Variants of an antibody Fv against a DUF6894 family protein from Methylobacterium planeticum

Target sequence: MPRYYFDLYAGGRTIRDDCGTELPDLKQAGERAIGALADHAQASSPNAPFAGSVTVRDADGGKLMTADMLLRSERRQA

Starting Fv, with each chain numbered sequentially: VH: QVQLVQSGSELKKPGASVKVSCKASEYTFTDFFINWVKQAPGQGFEWMGWIDIKTGISTYAQGFTGRFVFSLDTSVSTAYLQISSLKAEDTATYYCANFDYTRGDYWGQGTTVTVSS VL: DVVMTQTPPSLPVNPGEPASISCRSSQSLREILGGIFLHWYLQKPGQSPQLLIYKVSKRASGVPDRFSGSGSGTDFTLKISWVEAEDVGVYFCSQDQYFPQTFGGGTKLEIK

Modelled complex:
């Protein structure tokens, strides 16, 4: 199986993936990238905005895709 | 390997402005954030926020949403912190930083801004 | 905001003796992708901070193995198995898991 590397850019920091993960294809790598963004967005304080991206790389360092997420929430008062 | 080099320390009067520079010495200015951190004399650190190098969009901590502006000049790989209407409580050492834990954090050497009448 | 409380604020130690610094977060730092984002810094006199330990227990490049970190939930510890003269400075924990990033108040390590 191909090995994919996931670099996260969110919350004022960069988390580079030195290990990688073997996955069957890029579709599953993309799903994992979206999951990573969701995990980091959930760690944010309630009502804080979230903006982040994950770059998926192959074993040669080639960039295969970027997943971006922008999340806003607003509590409405009765 | 990124090195962050900041501009020299400044002595200012209340009401003036200051612009601190933070130059990245080894990279095209892409793929990371520049954070700004305040350390008042004899005090701990206050995180001020970051600017996203890729988009140019700034995010500020709540206490820094007014007189503080982050900006970029990507042609010279430099980030800036501008503080307007300086007050005595702005006296501090200001650091720029890139938080990339796997490759090590990169902190500038700090720029001390002293505000006195 | 997540408040990071460090103890002790001052830590005098004889050379060669162990040291332990505690950091408590006001909210549990649960594991997310990439780990738990709790870090330790040393600011030596007159210097900018340098990263010692990232993500609870990982030593930054060039940091001696006499430095170790541990913890989970709200309680985290930095240990120095034996203190040397060059360890003098102020130690800070930080978290950047929850917005905004926050730092502990610091622990000043001094040689007795």
């Amino acid at each position: 199986m191909p090995r994919y590397y996931f670099d996260l850019y969110a919350g004022g920091r960069t988390i580079r993936d030195d290990c990688g993960t073997e996955l069957p294809d890029l579709k599953q790598a993309g799903e994992r990238a979206i999951g990573a963004l969701a995990d980091h967005a959930q760690a944010s304080s309630p009502n804080a905005p979230f903006a982040g991206s994950v770059t998926v790389r192959d074993a040669d360092g080639g960039k295969l895709m970027t997943a971006d997420m922008l999340l806003r929430s607003e509590r409405r008062q009765a | 390997q990124v090195q962050l080099v900041q501009s020299g320390s400044e002595l200012k009067k209340p009401g003036a402005s200051v612009k601190v520079s933070c130059k990245a010495s080894e990279y095209t200015f892409t793929d990371f954030f520049i954070n700004w951190v305040k350390q008042a004399p004899g005090q701990g650190f206050e995180w001020m926020g970051w600017i996203d190098i890729k988009t140019g969009i700034s995010t500020y901590a709540q206490g820094f949403t007014g007189r503080f502006v982050f900006s970029l000049d990507t042609s010279v790989s430099t980030a800036y912190l501008q503080i307007s209407s300086l007050k005595a409580e702005d006296t501090a050492t200001y650091y720029c930083a890139n938080f990339d834990y796997t490759r090590g954090d990169y902190w500038g050497q700090g720029t001390t801004v002293t505000v006195s009448s | 905001d997540v408040v990071m409380t460090q103890t002790p604020p001052s830590l005098p130690v004889n050379p060669g003796e162990p040291a332990s610094i505690s950091c408590r977060s006001s909210q549990s730092l649960r594991e997310i992708l990439g780990g738990i984002f709790l870090h330790w810094y040393l600011q030596k006199p007159g210097q900018s901070p340098q990263l010692l330990i990232y993500k609870v227990s990982k030593r930054a490049s060039g940091v001696p193995d006499r430095f170790s970190g541990s913890g989970s939930g709200t309680d985290f510890t930095l240990k120095i198995s034996w203190v040397e003269a060059e360890d003098v400075g102020v130690y800070f924990c930080s978290q950047d898991q929850y917005f905004p990033q926050t730092f502990g108040g610091g622990t000043k390590l001094e040689i007795k």

All structures and effects on binding here are computed from a model of the interface, not measured.

1. Mutant: light-chain I32S; predicted classification: affinity-neutral. In CDR-L1, I32 rests against H40 on the target's helix, whereas the smaller, polar serine makes no lasting contact. That hydrophobic contact seems to contribute little, and the starting design remains the template.

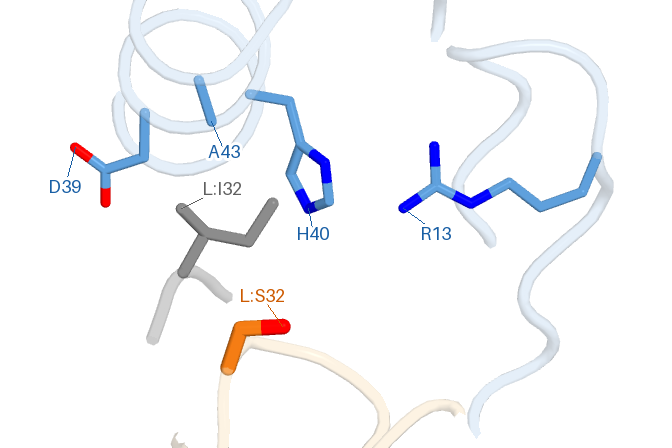
Light-chain I32S near target D39, H40 and A43, with the old side chain gray, the new one orange and target residues blue. Each close-up shows one of several predicted models, with close polar atoms joined by dashes; the discussion ignores those that don't recur across predictions.

2. As a result of heavy-chain I57V, predicted affinity holds. Neither isoleucine nor valine keeps a steady hold on the target from this CDR-H2 position, so trimming one carbon has little to disturb. The template keeps I57.

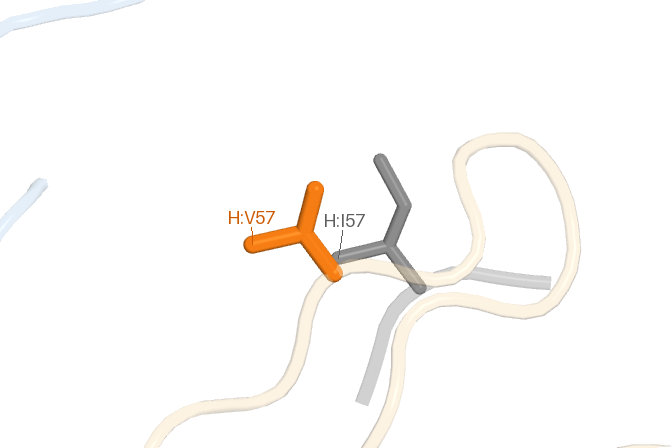
Heavy-chain I57V, with no target residue near enough to draw.

3. Here heavy-chain W50Q is examined. Modelled binding is diminished by it, and the swap is dropped. W50 in CDR-H2 lies against the target's G11 and G12 loop; with glutamine, the complex cannot be placed reliably. Glycines leave their backbone exposed, and a broad, flat indole probably covers it better than a flexible amide can.

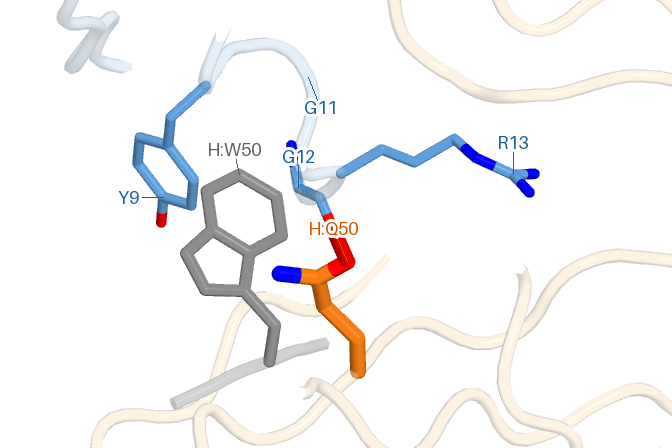
Heavy-chain W50Q beside target Y9, G11, G12 and R13.

4. The complex bearing light-chain I32V is likely no different in affinity from the template. Valine only grazes target D39, H40 and A43, where isoleucine sits against H40. As with serine, weakening that contact has no evident cost. I32 stays.

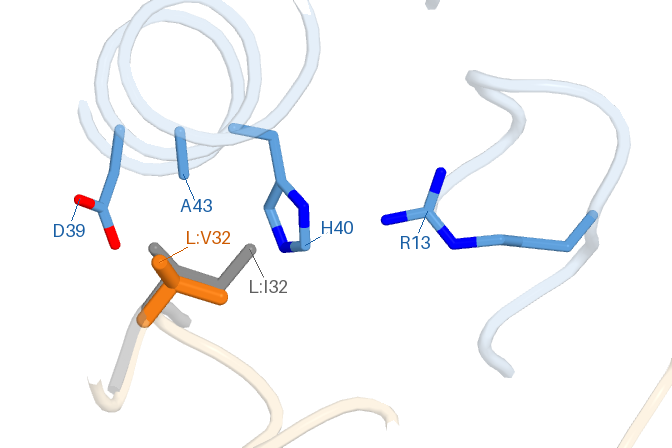
Light-chain I32V near target D39, H40 and A43.

5. Mutant: light-chain F37D; predicted classification: affinity-reducing. F37 in CDR-L1 touches both I15 on a target strand and H40 on the helix. The aspartate variant has no trustworthy docked structure, so its contacts are unknown. Putting a short, charged group in place of a ring beside isoleucine plausibly sacrifices nonpolar packing, and F37 is retained.

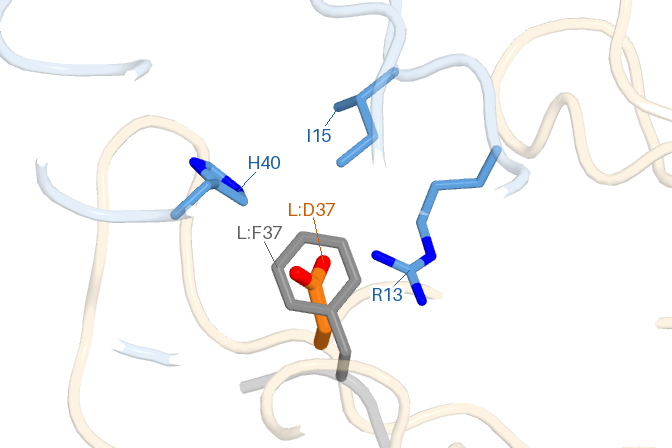
Light-chain F37D with target R13, I15 and H40.

6. As a result of heavy-chain T102Y, affinity is expected to hold. T102 in CDR-H3 just brushes target R16 and D18, and the larger tyrosine makes fuller contact with both. There is room for a ring, but covering more of these charged residues brings no apparent gain. The template is unchanged.

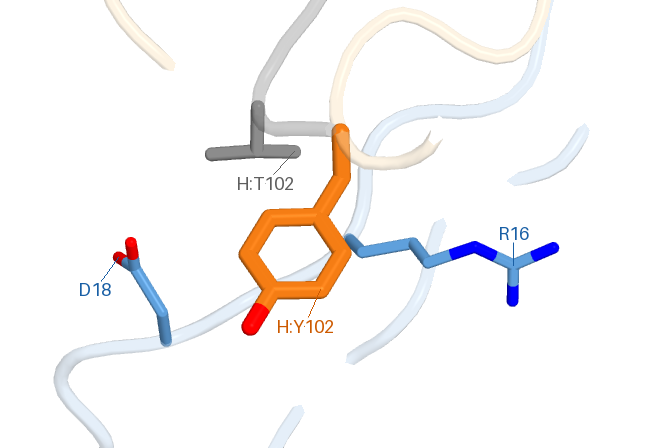
Heavy-chain T102Y next to target R16 and D18.

7. Here heavy-chain N35A is examined. Predicted binding is diminished by it, so N35 stays. This CDR-H1 asparagine hydrogen-bonds to the backbone of target G12. Alanine's methyl group cannot do that, and the model no longer settles on a binding mode. Together with W50Q, this suggests that the glycine loop is an anchor needing both cover and a polar partner.

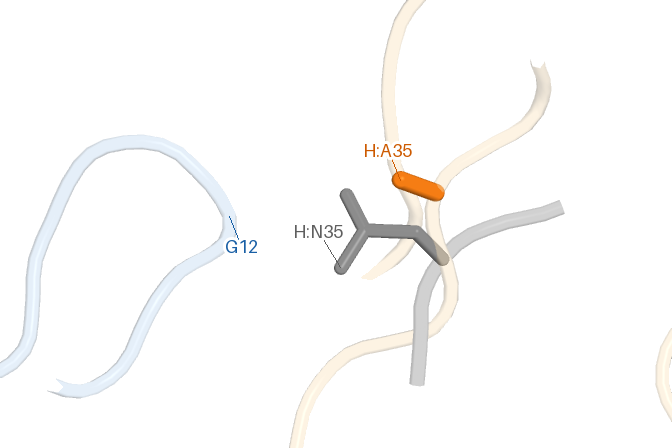
Heavy-chain N35A beside target G12.

8. The complex bearing heavy-chain F33W is likely looser than with the template. F33 in CDR-H1 nestles against target Y9, A10, G12 and R13, around that same loop, while the tryptophan variant's placement is uncertain. Aromatic character alone is not enough, perhaps because the larger ring system crowds a close fit. The swap is discarded.

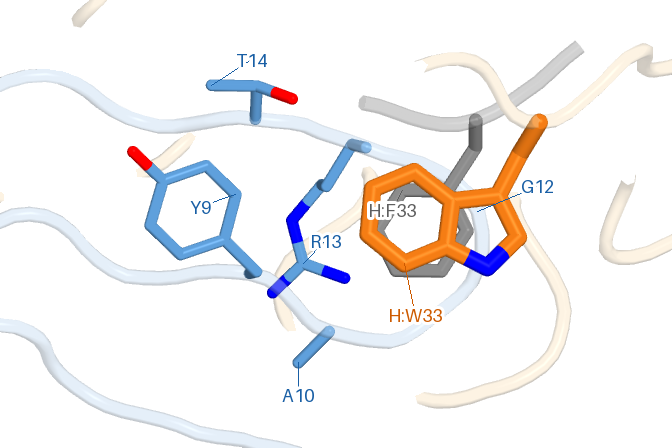
Heavy-chain F33W among target Y9, A10, G12, R13 and T14.

9. Mutant: heavy-chain F99T; predicted classification: affinity-neutral. F99 in CDR-H3 leans on target R13 and forms a backbone-to-backbone hydrogen bond with T14. Threonine loses the R13 contact but preserves the bond, which needs no particular side chain. The ring appears dispensable, though the template keeps it.

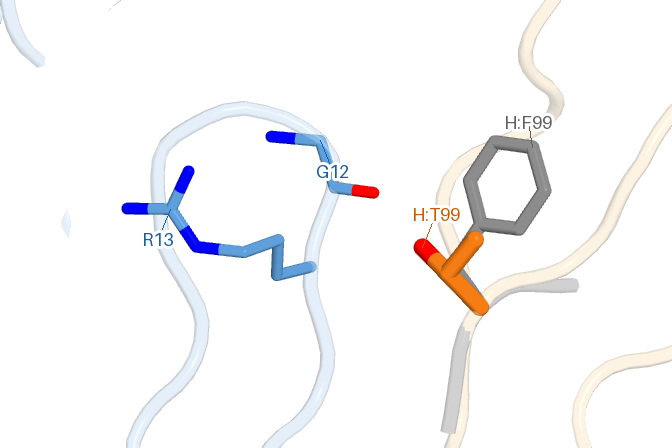
Heavy-chain F99T near target G12 and R13.

10. As a result of light-chain L33H, predicted affinity increases greatly. L33 in CDR-L1 touches target A36, and its backbone hydrogen-bonds to H40. Histidine keeps both interactions, adds contact with D39 and gains a backbone hydrogen bond to it. A polar ring may suit this partly charged helix face better than leucine, letting the loop sit more snugly. This variant becomes the template.

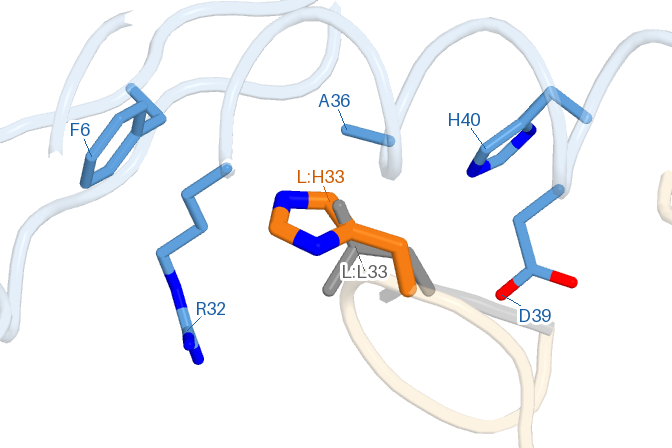
Light-chain L33H with target R32, A36, D39 and H40.

11. Here light-chain F37Y is examined. Binding is predicted to be diminished by it. Tyrosine retains phenylalanine's contacts with target I15 and H40 and even adds a hydrogen bond to H40, so the contacts do not explain the loss. One possibility is that the site accommodates polar groups poorly, which would also fit F37D. The template keeps F37.

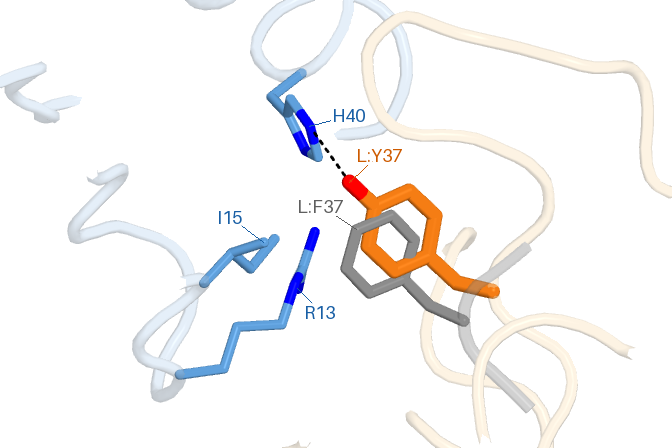
Light-chain F37Y with target R13, I15 and H40.

12. The complex bearing light-chain Q97R is likely tighter than with the template. Q97 in CDR-L3 only skims target R13 and A43, but the long, positive arginine forms a salt bridge with D39. CDR-L1 adjusts too: H33 gives up its D39 interactions and meets target R32, while I32 trades its H40 contact for a backbone hydrogen bond to D39. Light-chain E31 also ends up near D39, a pairing of like charges. The salt bridge plausibly outweighs that repulsion, and Q97R joins L33H in the template.

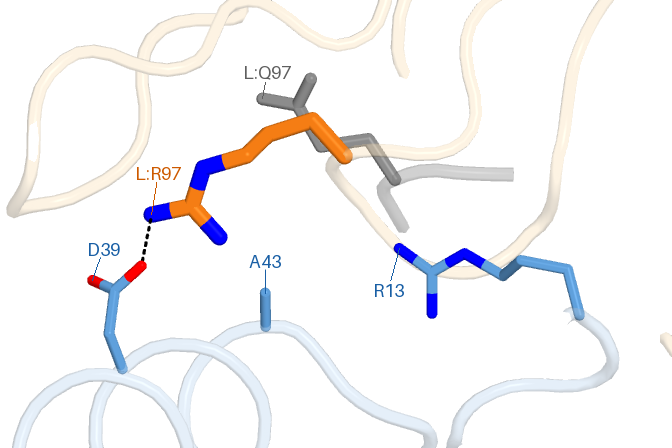
Light-chain Q97R with target R13, D39 and A43.

13. Mutant: light-chain F99S; predicted classification: affinity-enhancing. In the current template, this CDR-L3 phenylalanine contacts target S44 and S45, in the loop after the helix, and shares a backbone-to-backbone hydrogen bond with A43. Serine keeps that bond and the S44 contact. Elsewhere, heavy-chain D52 and K54 now meet target Y9, and K54 forms a salt bridge with D68. Removing bulk beside a small, polar loop may let the Fv settle so that CDR-H2 engages. F99S is carried forward.

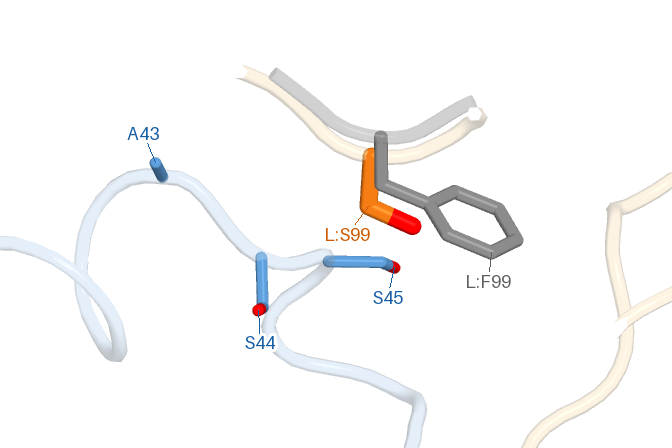
Light-chain F99S beside target A43, S44 and S45.

14. As a result of heavy-chain D100N, modelled affinity holds. D100 in CDR-H3 forms a salt bridge with target R16 in the starting design, but in this template it merely rests against T14. Asparagine touches T14 more lightly. With that bridge already gone, the negative charge seems to matter little. D100 remains.

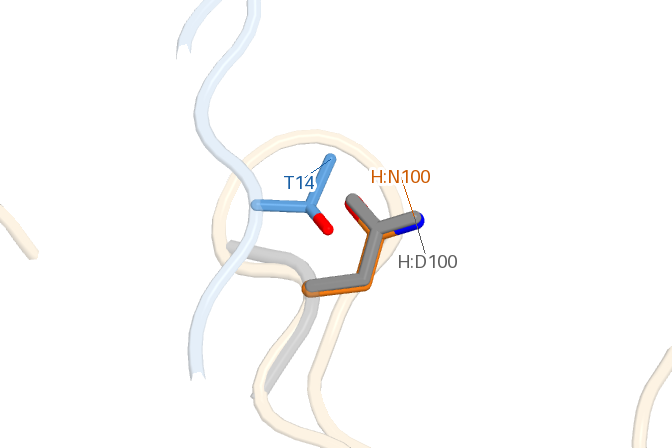
Heavy-chain D100N next to target T14.

15. Here light-chain F37S is examined. Predicted binding is sharply diminished by it. F37 by now contacts target L8, R13, I15 and H40, whereas serine hardly reaches R13. Heavy-chain Y101 also loses its I15 contact and its backbone bond with T14, and heavy-chain K54 leaves Y9. A new salt bridge from light-chain E31 to target R13 does not compensate. The ring seems to fill the space between strand and helix and to support neighboring contacts, so it stays.

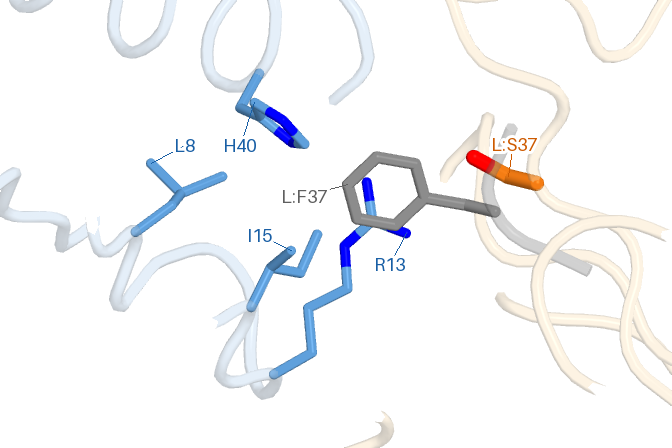
Light-chain F37S among target L8, R13, I15 and H40.

16. The complex bearing heavy-chain Y101V is likely much looser than with the template. Like tyrosine, valine at this CDR-H3 position touches target R13 and I15 and keeps the backbone bond with T14, so its own contacts do not account for the drop. Other contacts do disappear: heavy-chain T102 with the target's R16 backbone, light-chain F37 with R13, and heavy-chain K54 with Y9. Heavy-chain D105 gains a salt bridge with target R13 and light-chain H33 gains hydrogen bonds to target R32, without making up the difference. The tyrosine ring may brace the surrounding interface, and it is kept.

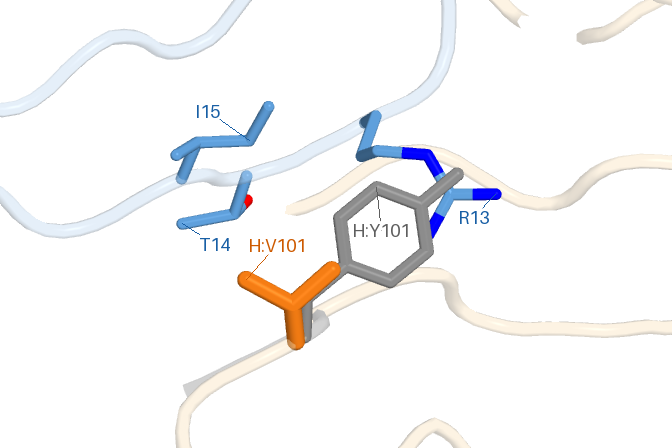
Heavy-chain Y101V with target R13, T14 and I15.

17. Mutant: heavy-chain T59R; predicted classification: affinity-neutral. T59 in CDR-H2 hydrogen-bonds to the backbone of target P49. Arginine does likewise, and also touches A48 and bonds to its backbone. The cost of ordering a long, flexible side chain may offset these additions. The template keeps T59.

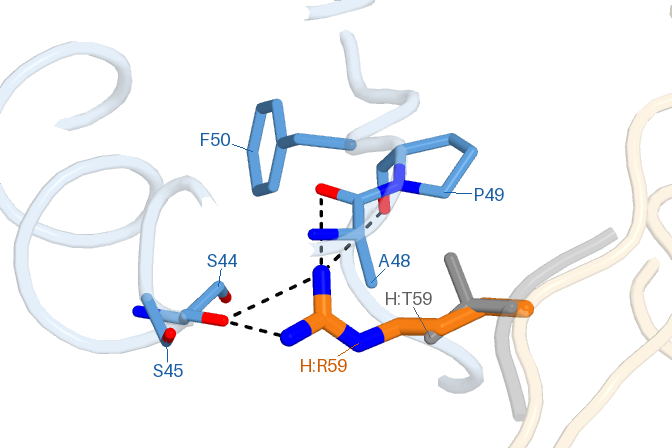
Heavy-chain T59R near target S44, S45, A48, P49 and F50.

The best design overall carries light-chain L33H+Q97R+F99S with the original heavy chain. Its interface is modelled with confidence, and it is predicted to bind far better than the starting Fv.

Final sequence: VH: QVQLVQSGSELKKPGASVKVSCKASEYTFTDFFINWVKQAPGQGFEWMGWIDIKTGISTYAQGFTGRFVFSLDTSVSTAYLQISSLKAEDTATYYCANFDYTRGDYWGQGTTVTVSS VL: DVVMTQTPPSLPVNPGEPASISCRSSQSLREIHGGIFLHWYLQKPGQSPQLLIYKVSKRASGVPDRFSGSGSGTDFTLKISWVEAEDVGVYFCSQDRYSPQTFGGGTKLEIK

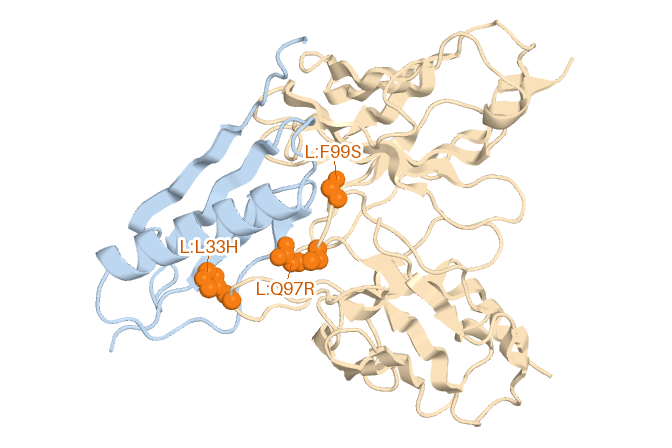
The final complex, with the target pale blue, the binder pale orange and the side chains that differ from the start as orange spheres.

What the predictions favor for this target is, first, a close fit around its stretch from Y9 to I15. Heavy-chain W50 offers the glycine loop a broad aromatic face, F33 a smaller ring, and N35 an amide for the G12 backbone. Along R13 to I15, the preference is for tyrosine at heavy-chain 101 and phenylalanine at light-chain 37, which also reaches the helix.

On that helix, the predictions favor histidine at light-chain 33, near target R32 and A36, and a positive side chain at light-chain 97 to pair with D39. Just beyond it, a small serine at light-chain 99 suits target S44 while preserving the backbone bond to A43. Light-chain 32 and heavy-chain 57, 59, 99, 100 and 102 tolerate the swaps tried, with no predicted gain.

The changes to avoid, by these predictions, are shrinking heavy-chain W50, N35 or Y101, enlarging heavy-chain F33, and putting a small, charged or hydroxyl-bearing side chain at light-chain 37. Extra contacts alone are a poor guide, since light-chain F37Y and heavy-chain T102Y and T59R all add some without improving modelled binding.